The binder covers a helical surface of a TraR/DksA family transcriptional regulator from Bacteroidota, where charged, polar and nonpolar side chains lie close together. It is a nanobody (VHH) of 112 residues, numbered sequentially along the chain rather than by an antibody scheme. None of these binders has been made or assayed, and every structure and outcome is computed.

Target sequence, possibly one domain of the protein: MKKTTDEIRLKVVAEIEKTEKTITKLEELSKPVTSTDAIGHVSRMNSINNDTVLAIPLNNAKIKLASLNKVMAQIGTDDFGKCLKCHKPIALGRILFRPQSLLCIKCAK

Starting binder: EVQLVESGGGLVQAGGSLRLSCVASGITVSTAALAWYRQPPGNERDWVATIYPRTIVYADSVKGRFTVSRDNAKNTLYLQMNSLEPEDTATYYCWDYKRKIWGQGTLVTVSS

This is the structural model for those sequences.
């Protein structure tokens, strides 16, 4: 029990770190490029296009991070691993494979 | 060469406040994934909070009462504990996820 909880916590921490790096990268690509590091003429147009293209994946990464943070807070409590919709246990394999999961496979359809 | 050293523990009455420090050597606190854990007497270690470069996550039992922060100039992680309760009595440890190292711990005793 404790060893499985430790394994789950390490998996969730690793996924949070990965997701934070993704958010940071997408935010940097979405910002207007400053004229001091670029010649200024092409970089601004690319930055505007990137803001439009990157908004969906950035938002999805932030939602994933919010789910992971909720999972992290629940590990080791009675609420951990219960589907938010039906309140039944989420299968251990689903938790390990997709640690941001808050719904069981049936409710996630 | 890599080391975490906790301090600031002591005896405090219920309702009181205490700030713990974790001084890091060989770890850059501003970029690390670090955590506070606690071990109540006779029990196993419980997770308290984790801090990442962008995110802080708290256990539900301490949310709203405990605050984690960093002082990058001193390379130090802090745990500010307010509204302390007797069940907060424990040895508090900091933890580095990447290197899997613990500090030596600092004892907090909360009396009724």
């Amino acid at each position: 029990m404790k060893k499985t909880t430790d394994e789950i916590r390490l998996k969730v921490v690793a996924e949070i770190e990965k997701t934070e790096k993704t958010i940071t990268k997408l935010e940097e690509l979405s910002k207007p490029v400053t004229s001091t590091d670029a010649i200024g003429h092409v970089s601004r147009m690319n930055s505007i296009n990137n803001d439009t293209v990157l908004a969906i994946p950035l938002n999805n990464a932030k939602i994933k991070l919010a789910s992971l943070n909720k999972v992290m807070a629940q590990i080791g409590t009675d609420d951990f691993g219960k589907c938010l919709k039906c309140h039944k246990p989420i299968a251990l394999g689903r938790i390990l494979f997709r640690p941001q999961s808050l719904l069981c496979i049936k409710c996630a359809k | 060469e890599v080391q975490l050293v906790e301090s600031g523990g002591g005896l405090v009455q219920a309702g009181g406040s205490l700030r713990l420090s974790c001084v890091a050597s060989g770890i850059t606190v501003s970029t690390a994934a670090l955590a506070w854990y606690r071990q109540p007497p006779g029990n196993e270690r419980d997770w308290v909070a984790t801090i990442y470069p962008r995110t802080i996550v708290y256990a539900d039992s301490v949310k709203g009462r405990f605050t984690v922060s960093r002082d990058n100039a001193k390379n130090t992680l802090y745990l500010q504990m307010n509204s302390l309760e007797p069940e907060d009595t424990a040895t508090y440890y900091c933890w580095d996820y990447k290197r899997k190292i613990w500090g030596q711990g600092t004892l907090v005793t909360v009396s009724s």

Each step makes substitutions in the parent, the best design so far, and is compared with it. The starting binder is the first parent, and it has no reliably predicted position on the target.

With R54K/Y58D, the binder likely ranks below the parent. In CDR2, position 54 keeps its positive charge while an acid replaces the ring at 58. Neither design is placed reliably, so contacts cannot explain the drop.

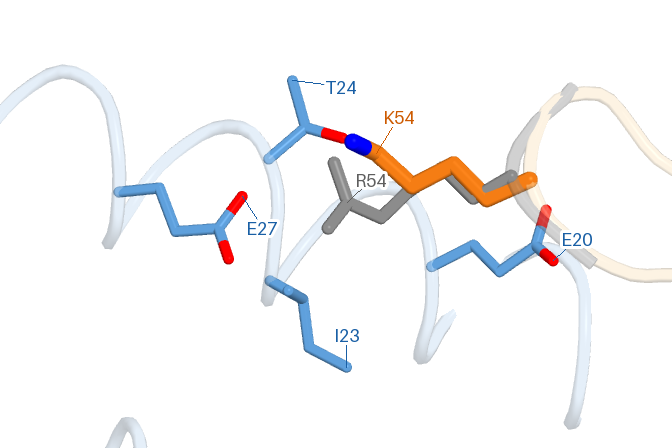
R54K near target Glu20, Ile23, Thr24 and Glu27, with the old side chain gray, the new one orange and target residues blue. Each close-up shows one of several predicted models, with close polar atoms joined by dashes; the text goes by what most predictions agree on, which may be fewer bonds.

Bearing T55V/V57I, the binder is predicted to bind less strongly. CDR2 loses a hydroxyl at 55 and gains a little bulk at 57, and the greasier loop still finds no settled position.

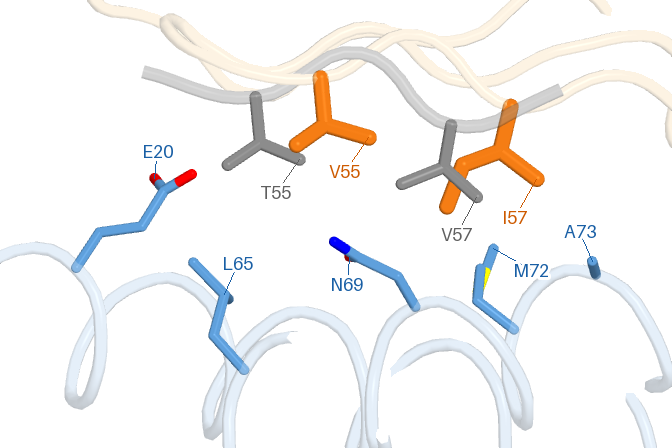
T55V/V57I with target Glu20, Leu65, Asn69, Met72 and Ala73.

For T50I/T55P, the computed change in binding is a decrease. Both CDR2 threonines lose their hydroxyls, and proline also removes a backbone NH and constrains the loop. The binding mode remains uncertain.

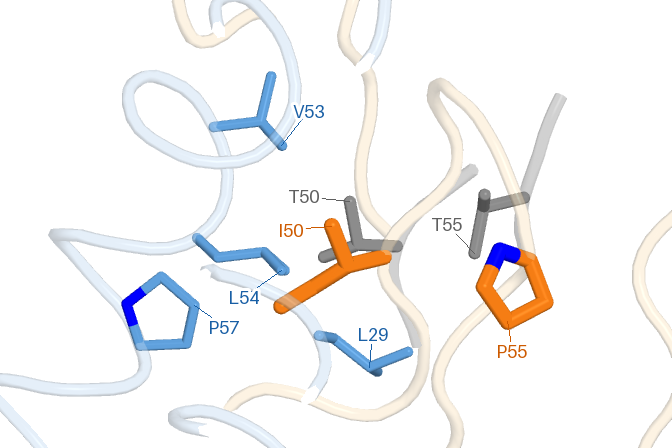
T50I/T55P, with the parent overlaid on the variant's pose, beside target Leu29, Val53, Leu54 and Pro57.

The Y52E/Y97I variant is a weaker predicted binder than the parent. It gives up aromatic rings in CDR2 and CDR3 for an acid and a branched aliphatic group. There is no dependable interface from which to read a cause.

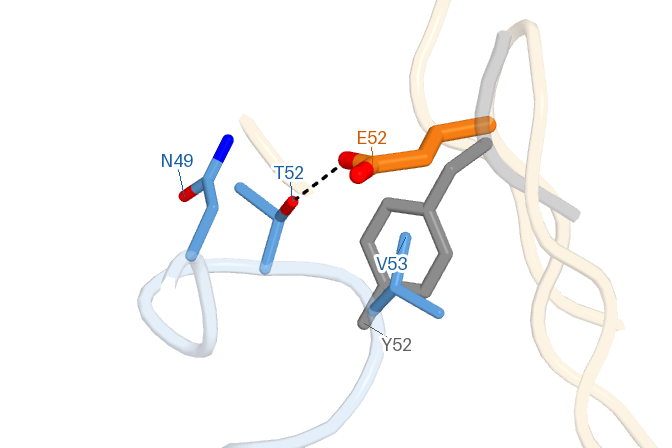
Y52E, with the parent overlaid on the variant's pose, beside target Asn49, Thr52 and Val53.

With V57Y/Y97F, the binder is expected to rank below the parent. Position 57 gains a large ring, while 97 keeps its ring and sheds the hydroxyl. The placement is again unresolved, and the starting binder remains the parent.

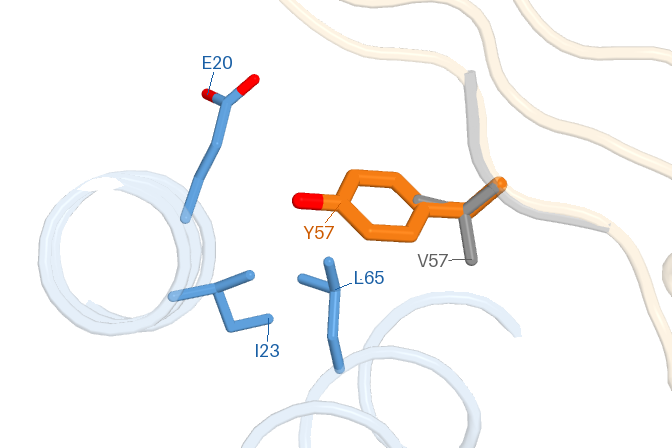
V57Y, with the parent overlaid on the variant's pose, beside target Glu20, Ile23 and Leu65.

Bearing R54L/T55S, the binder is predicted to bind far more strongly, and it becomes the parent. A well-defined complex now appears. Binder Leu54 rests against target Glu20 and Ile23, and its backbone hydrogen-bonds to Glu20. Binder Ser55 also bonds to Glu20 through its backbone, while its side chain bonds to target Glu20 and Asn69.

Leucine plausibly suits the nonpolar Ile23 better than arginine does, and the small serine may let the loop approach closely enough to cradle the Glu20 carboxylate. The gain belongs to the pair, since neither substitution is tried alone.

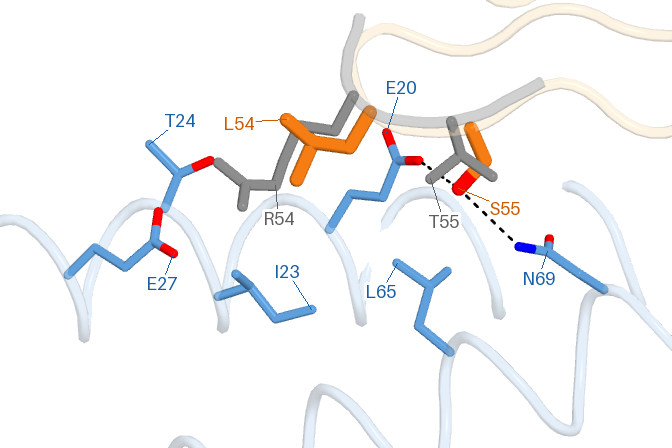
R54L/T55S with target Glu20, Ile23, Thr24, Glu27, Leu65 and Asn69.

For P53K/S55Y, the computed change is a large decrease in binding, and the defined pose disappears. Binder Pro53 only grazes target Glu20 in the parent, but its rigidity may help shape the loop. Tyrosine is probably too long to reproduce the bonds from binder Ser55 to target Glu20 and Asn69.

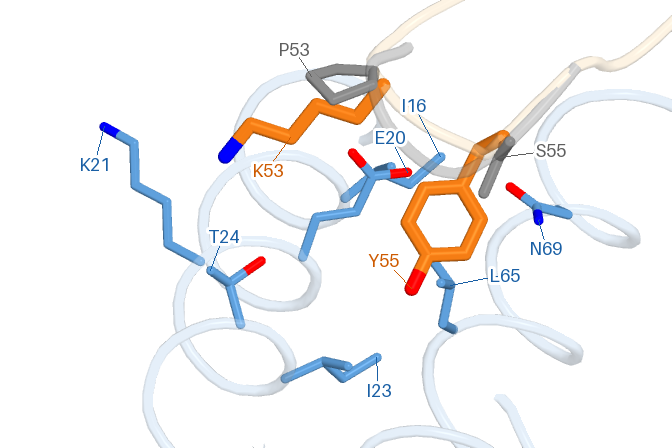
P53K/S55Y, overlaid on the parent's pose, with target Ile16, Glu20, Lys21, Ile23 and Asn69.

The L54I/Y97L variant is a much weaker predicted binder and cannot be placed reliably. In the parent, binder Leu54 meets target Glu20 and Ile23, and binder Tyr97 lies against target Leu10 and Val13. Both replacements are hydrophobic, which suggests that shape matters: isoleucine branches closer to the backbone, and leucine lacks a flat ring. Either could be responsible.

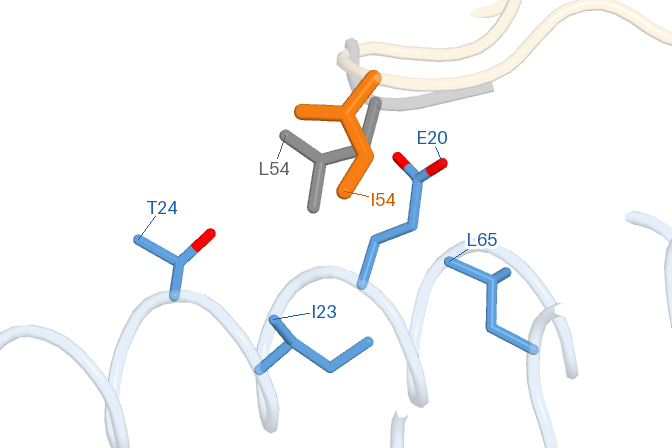
L54I, overlaid on the parent's pose, with target Glu20, Ile23, Thr24 and Leu65.

With S55V/V57S, the binder likely ranks far below the parent. The pose shifts, and binder Val55, without serine's hydrogen bonds, takes over the contacts that Val57 had with target Asn69, Met72 and Ala73. Binder Ser57 reaches only Ala73.

Elsewhere, binder Ala33 moves from target Glu17 to Val13, and binder Trp47 leaves target Met72 and Ala73. New hydrogen bonds from binder Tyr37 to target Asp6 and from binder Tyr52 to target Glu20 apparently do not compensate.

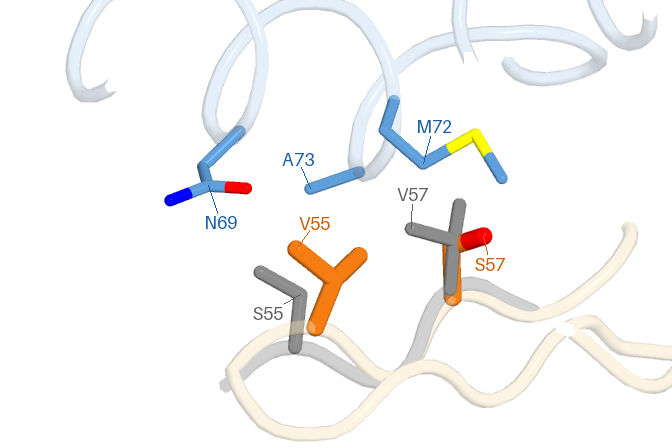
S55V/V57S, with the parent overlaid on the variant's pose, beside target Asn69, Met72 and Ala73.

Bearing L54R/S55V, the binder is predicted to bind much less strongly and has no settled position. Arginine might seem a natural partner for target Glu20, but the parent holds that acid with the loop backbone and a serine hydroxyl. This variant removes the hydroxyl along with the leucine that covers target Ile23.

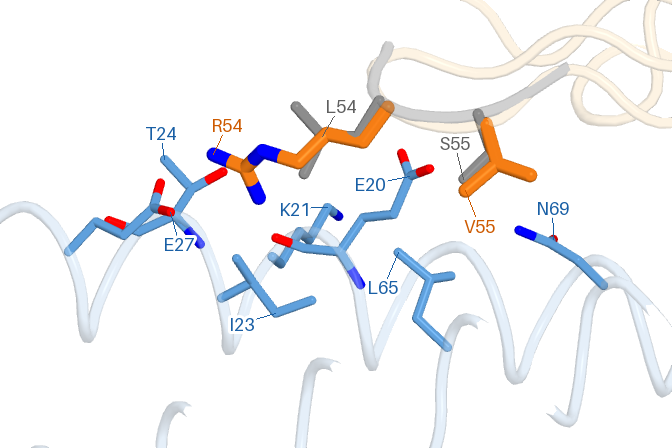
L54R/S55V, overlaid on the parent's pose, with target Glu20, Ile23, Glu27 and Asn69.

For S55N/Y97R, computed binding falls sharply, and the pose becomes uncertain. Asparagine can hydrogen-bond, but its longer reach may not fit between target Glu20 and Asn69. Arginine at binder position 97 would bring a charge to the nonpolar target Leu10 and Val13, close to the like-charged Arg9.

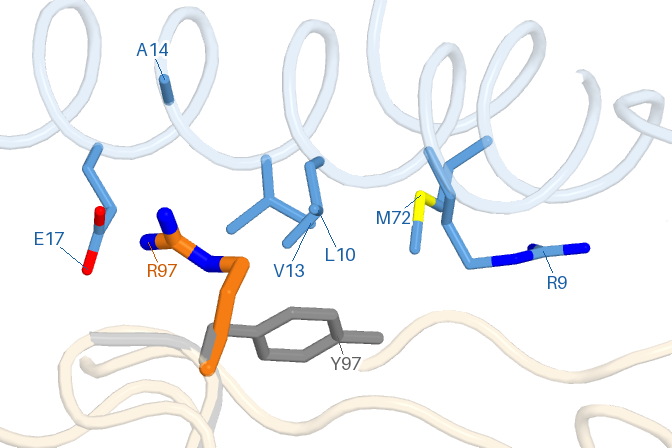
Y97R, overlaid on the parent's pose, with target Arg9, Leu10, Val13 and Glu17.

The V57T/Y97F variant is a stronger predicted binder and becomes the parent. Binder Thr57 keeps valine's contacts with target Met72 and Ala73 and forms a hydrogen bond to Asn69, which binder Ser55 no longer bonds to. Binder Phe97 stays against target Leu10 and Val13 and also reaches Arg9. The salt bridge from binder Asp46 to target Lys2 is lost, so it seems dispensable.

A plain ring may suit this largely nonpolar patch. However, Y97F also accompanied V57Y in a weaker design, so its effect is not isolated.

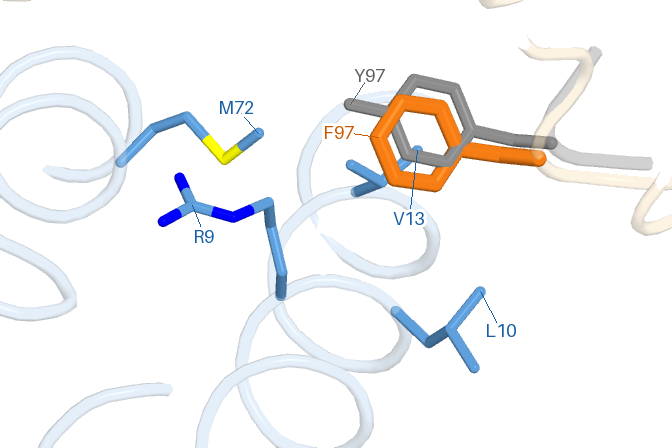
Y97F with target Arg9, Leu10, Val13 and Met72.

With S55L/K100L, the binder likely ranks far below the parent, and it adopts a different pose. Binder Leu55 leans on target Glu20 and Ile23 without serine's hydrogen bonds to Glu20. In CDR3, Lys100 touched target Leu10, whereas Leu100 touches Arg9. The added hydrophobic surface seems a poor exchange for the polar anchor.

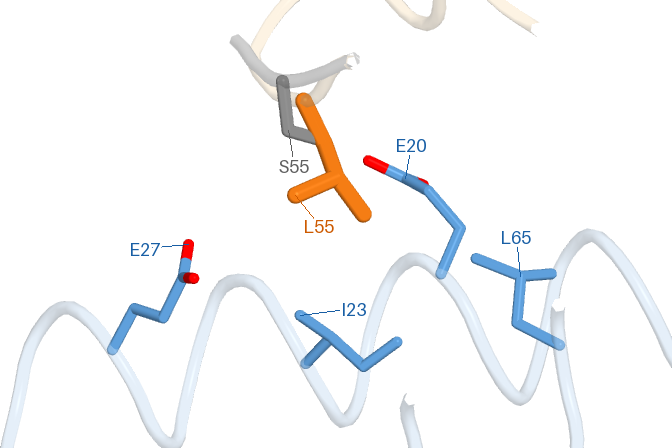
S55L, with the parent overlaid on the variant's pose, beside target Glu20, Ile23, Glu27 and Leu65.

Bearing L54F/Y58T, the binder is predicted to bind far less strongly, and no clear binding mode survives. Phenylalanine may be too bulky for leucine's place against target Glu20 and Ile23. Binder Tyr58 only brushes target Ala73 in the parent, but its loss could also matter by affecting the nanobody's own structure.

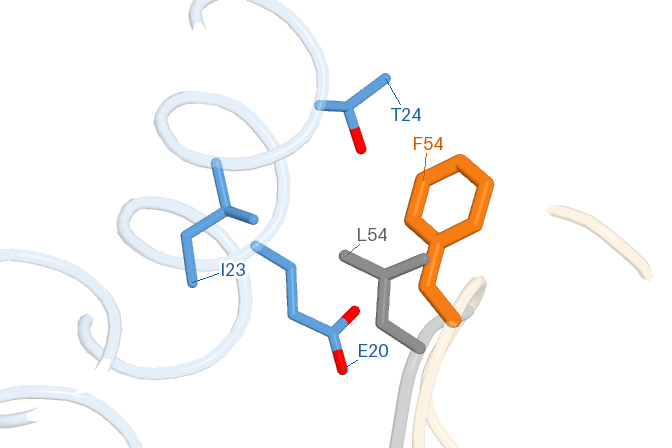
L54F with target Glu20, Ile23 and Thr24.

For A33F/Y52K, the computed change is a large decrease in binding. In CDR1, Ala33 touched only target Glu17, while Phe33 also spreads over Val13, Ile16 and Met72. Binder Lys52 keeps tyrosine's contacts with target Ile16 and Glu20 but loses Val13, and it adds a salt bridge to Glu20 and a hydrogen bond to Asn69.

The pose shifts, bringing binder Tyr37 against target Gly76 and into hydrogen bonds with the backbone of Met72 and Ala73. Binder Trp47 loses target Arg9 and Met72, and binder Leu54 loses its backbone bond to Glu20. The new contacts appear to displace better ones.

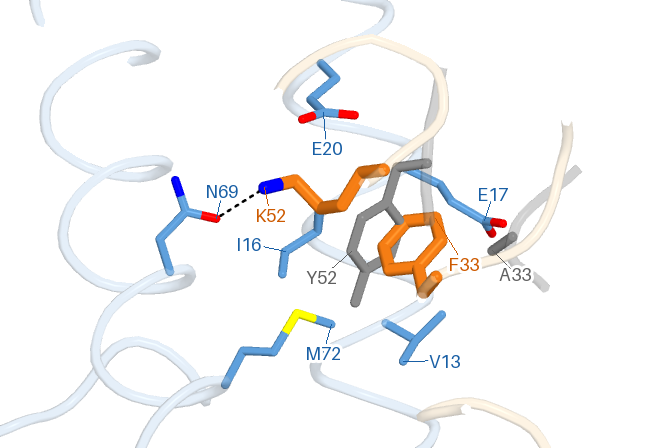
A33F/Y52K with target Val13, Ile16, Glu17, Glu20, Asn69 and Met72.

The L54F/S55T variant is a far weaker predicted binder, with no dependable pose. Threonine keeps a hydroxyl but adds a methyl group where binder Ser55 bonds to target Glu20, and phenylalanine enlarges the side chain facing target Ile23. Either may crowd the loop.

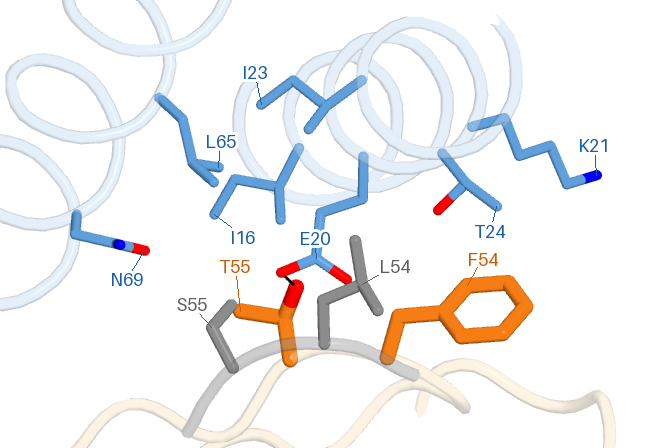
L54F/S55T, overlaid on the parent's pose, with target Ile16, Glu20, Ile23 and Asn69.

With Y52F/T57V, the binder likely ranks above the parent and is carried forward. Binder Phe52 retains the contacts with target Val13, Ile16 and Glu20 and adds Glu17. The restored Val57 gives up threonine's hydrogen bond but rests against target Asn69, Met72 and Ala73, and binder Thr50 now touches Met72.

Removing both hydroxyls may ease packing against this partly nonpolar surface, though their separate effects are unknown. The threonine bond at 57 is evidently not essential in these models.

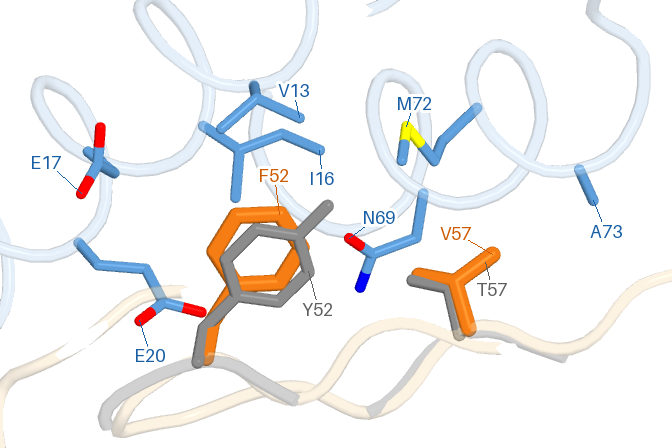
Y52F/T57V with target Val13, Ile16, Glu17, Glu20, Asn69, Met72 and Ala73.

The best design overall carries Y52F/R54L/T55S/Y97F relative to the start. It is predicted to bind far better than the starting binder, with a confidently modelled interface.

Final binder: EVQLVESGGGLVQAGGSLRLSCVASGITVSTAALAWYRQPPGNERDWVATIFPLSIVYADSVKGRFTVSRDNAKNTLYLQMNSLEPEDTATYYCWDFKRKIWGQGTLVTVSS

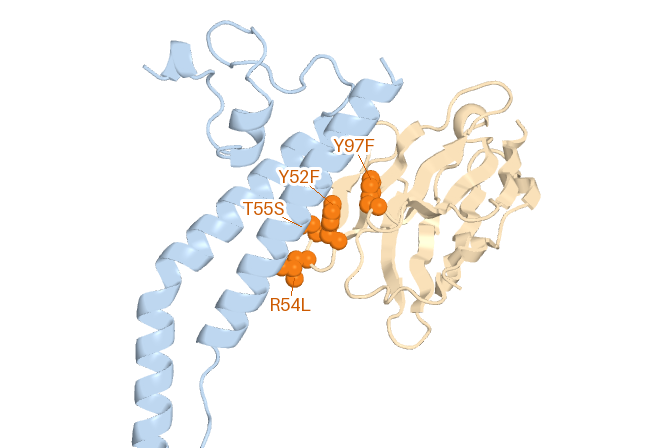
The whole final complex, with the target pale blue, the binder pale orange and the side chains that differ from the start as orange spheres.

The predictions favor a CDR2 loop that holds target Glu20 with backbone hydrogen bonds from binder positions 54 and 55. Leucine at 54 covers target Ile23, and serine at 55 bonds to target Glu20 and Asn69. Around this anchor, they favor phenylalanine at binder position 52 over target Val13 and Ile16, and another at 97 against target Arg9, Leu10 and Val13. A compact branched residue at binder position 57, valine or threonine, fits beside target Asn69, Met72 and Ala73.

Binder Ala33 against target Glu17, Thr50 against Met72, and framework Trp47 against Arg9, Met72 and Ala73 support the modelled interface. Framework Glu44 and Arg45 reach target Lys2, though the framework positions are never varied.

The predictions disfavor designs that replace Leu54 or Ser55, even with close relatives, that remove the ring at 52 or 97, or that add bulk at 33. Positive charge aimed at target Glu20 shows no benefit. Because every step changes two residues, these preferences are inferences from combinations, and the best supported is to keep Leu54 and Ser55 together.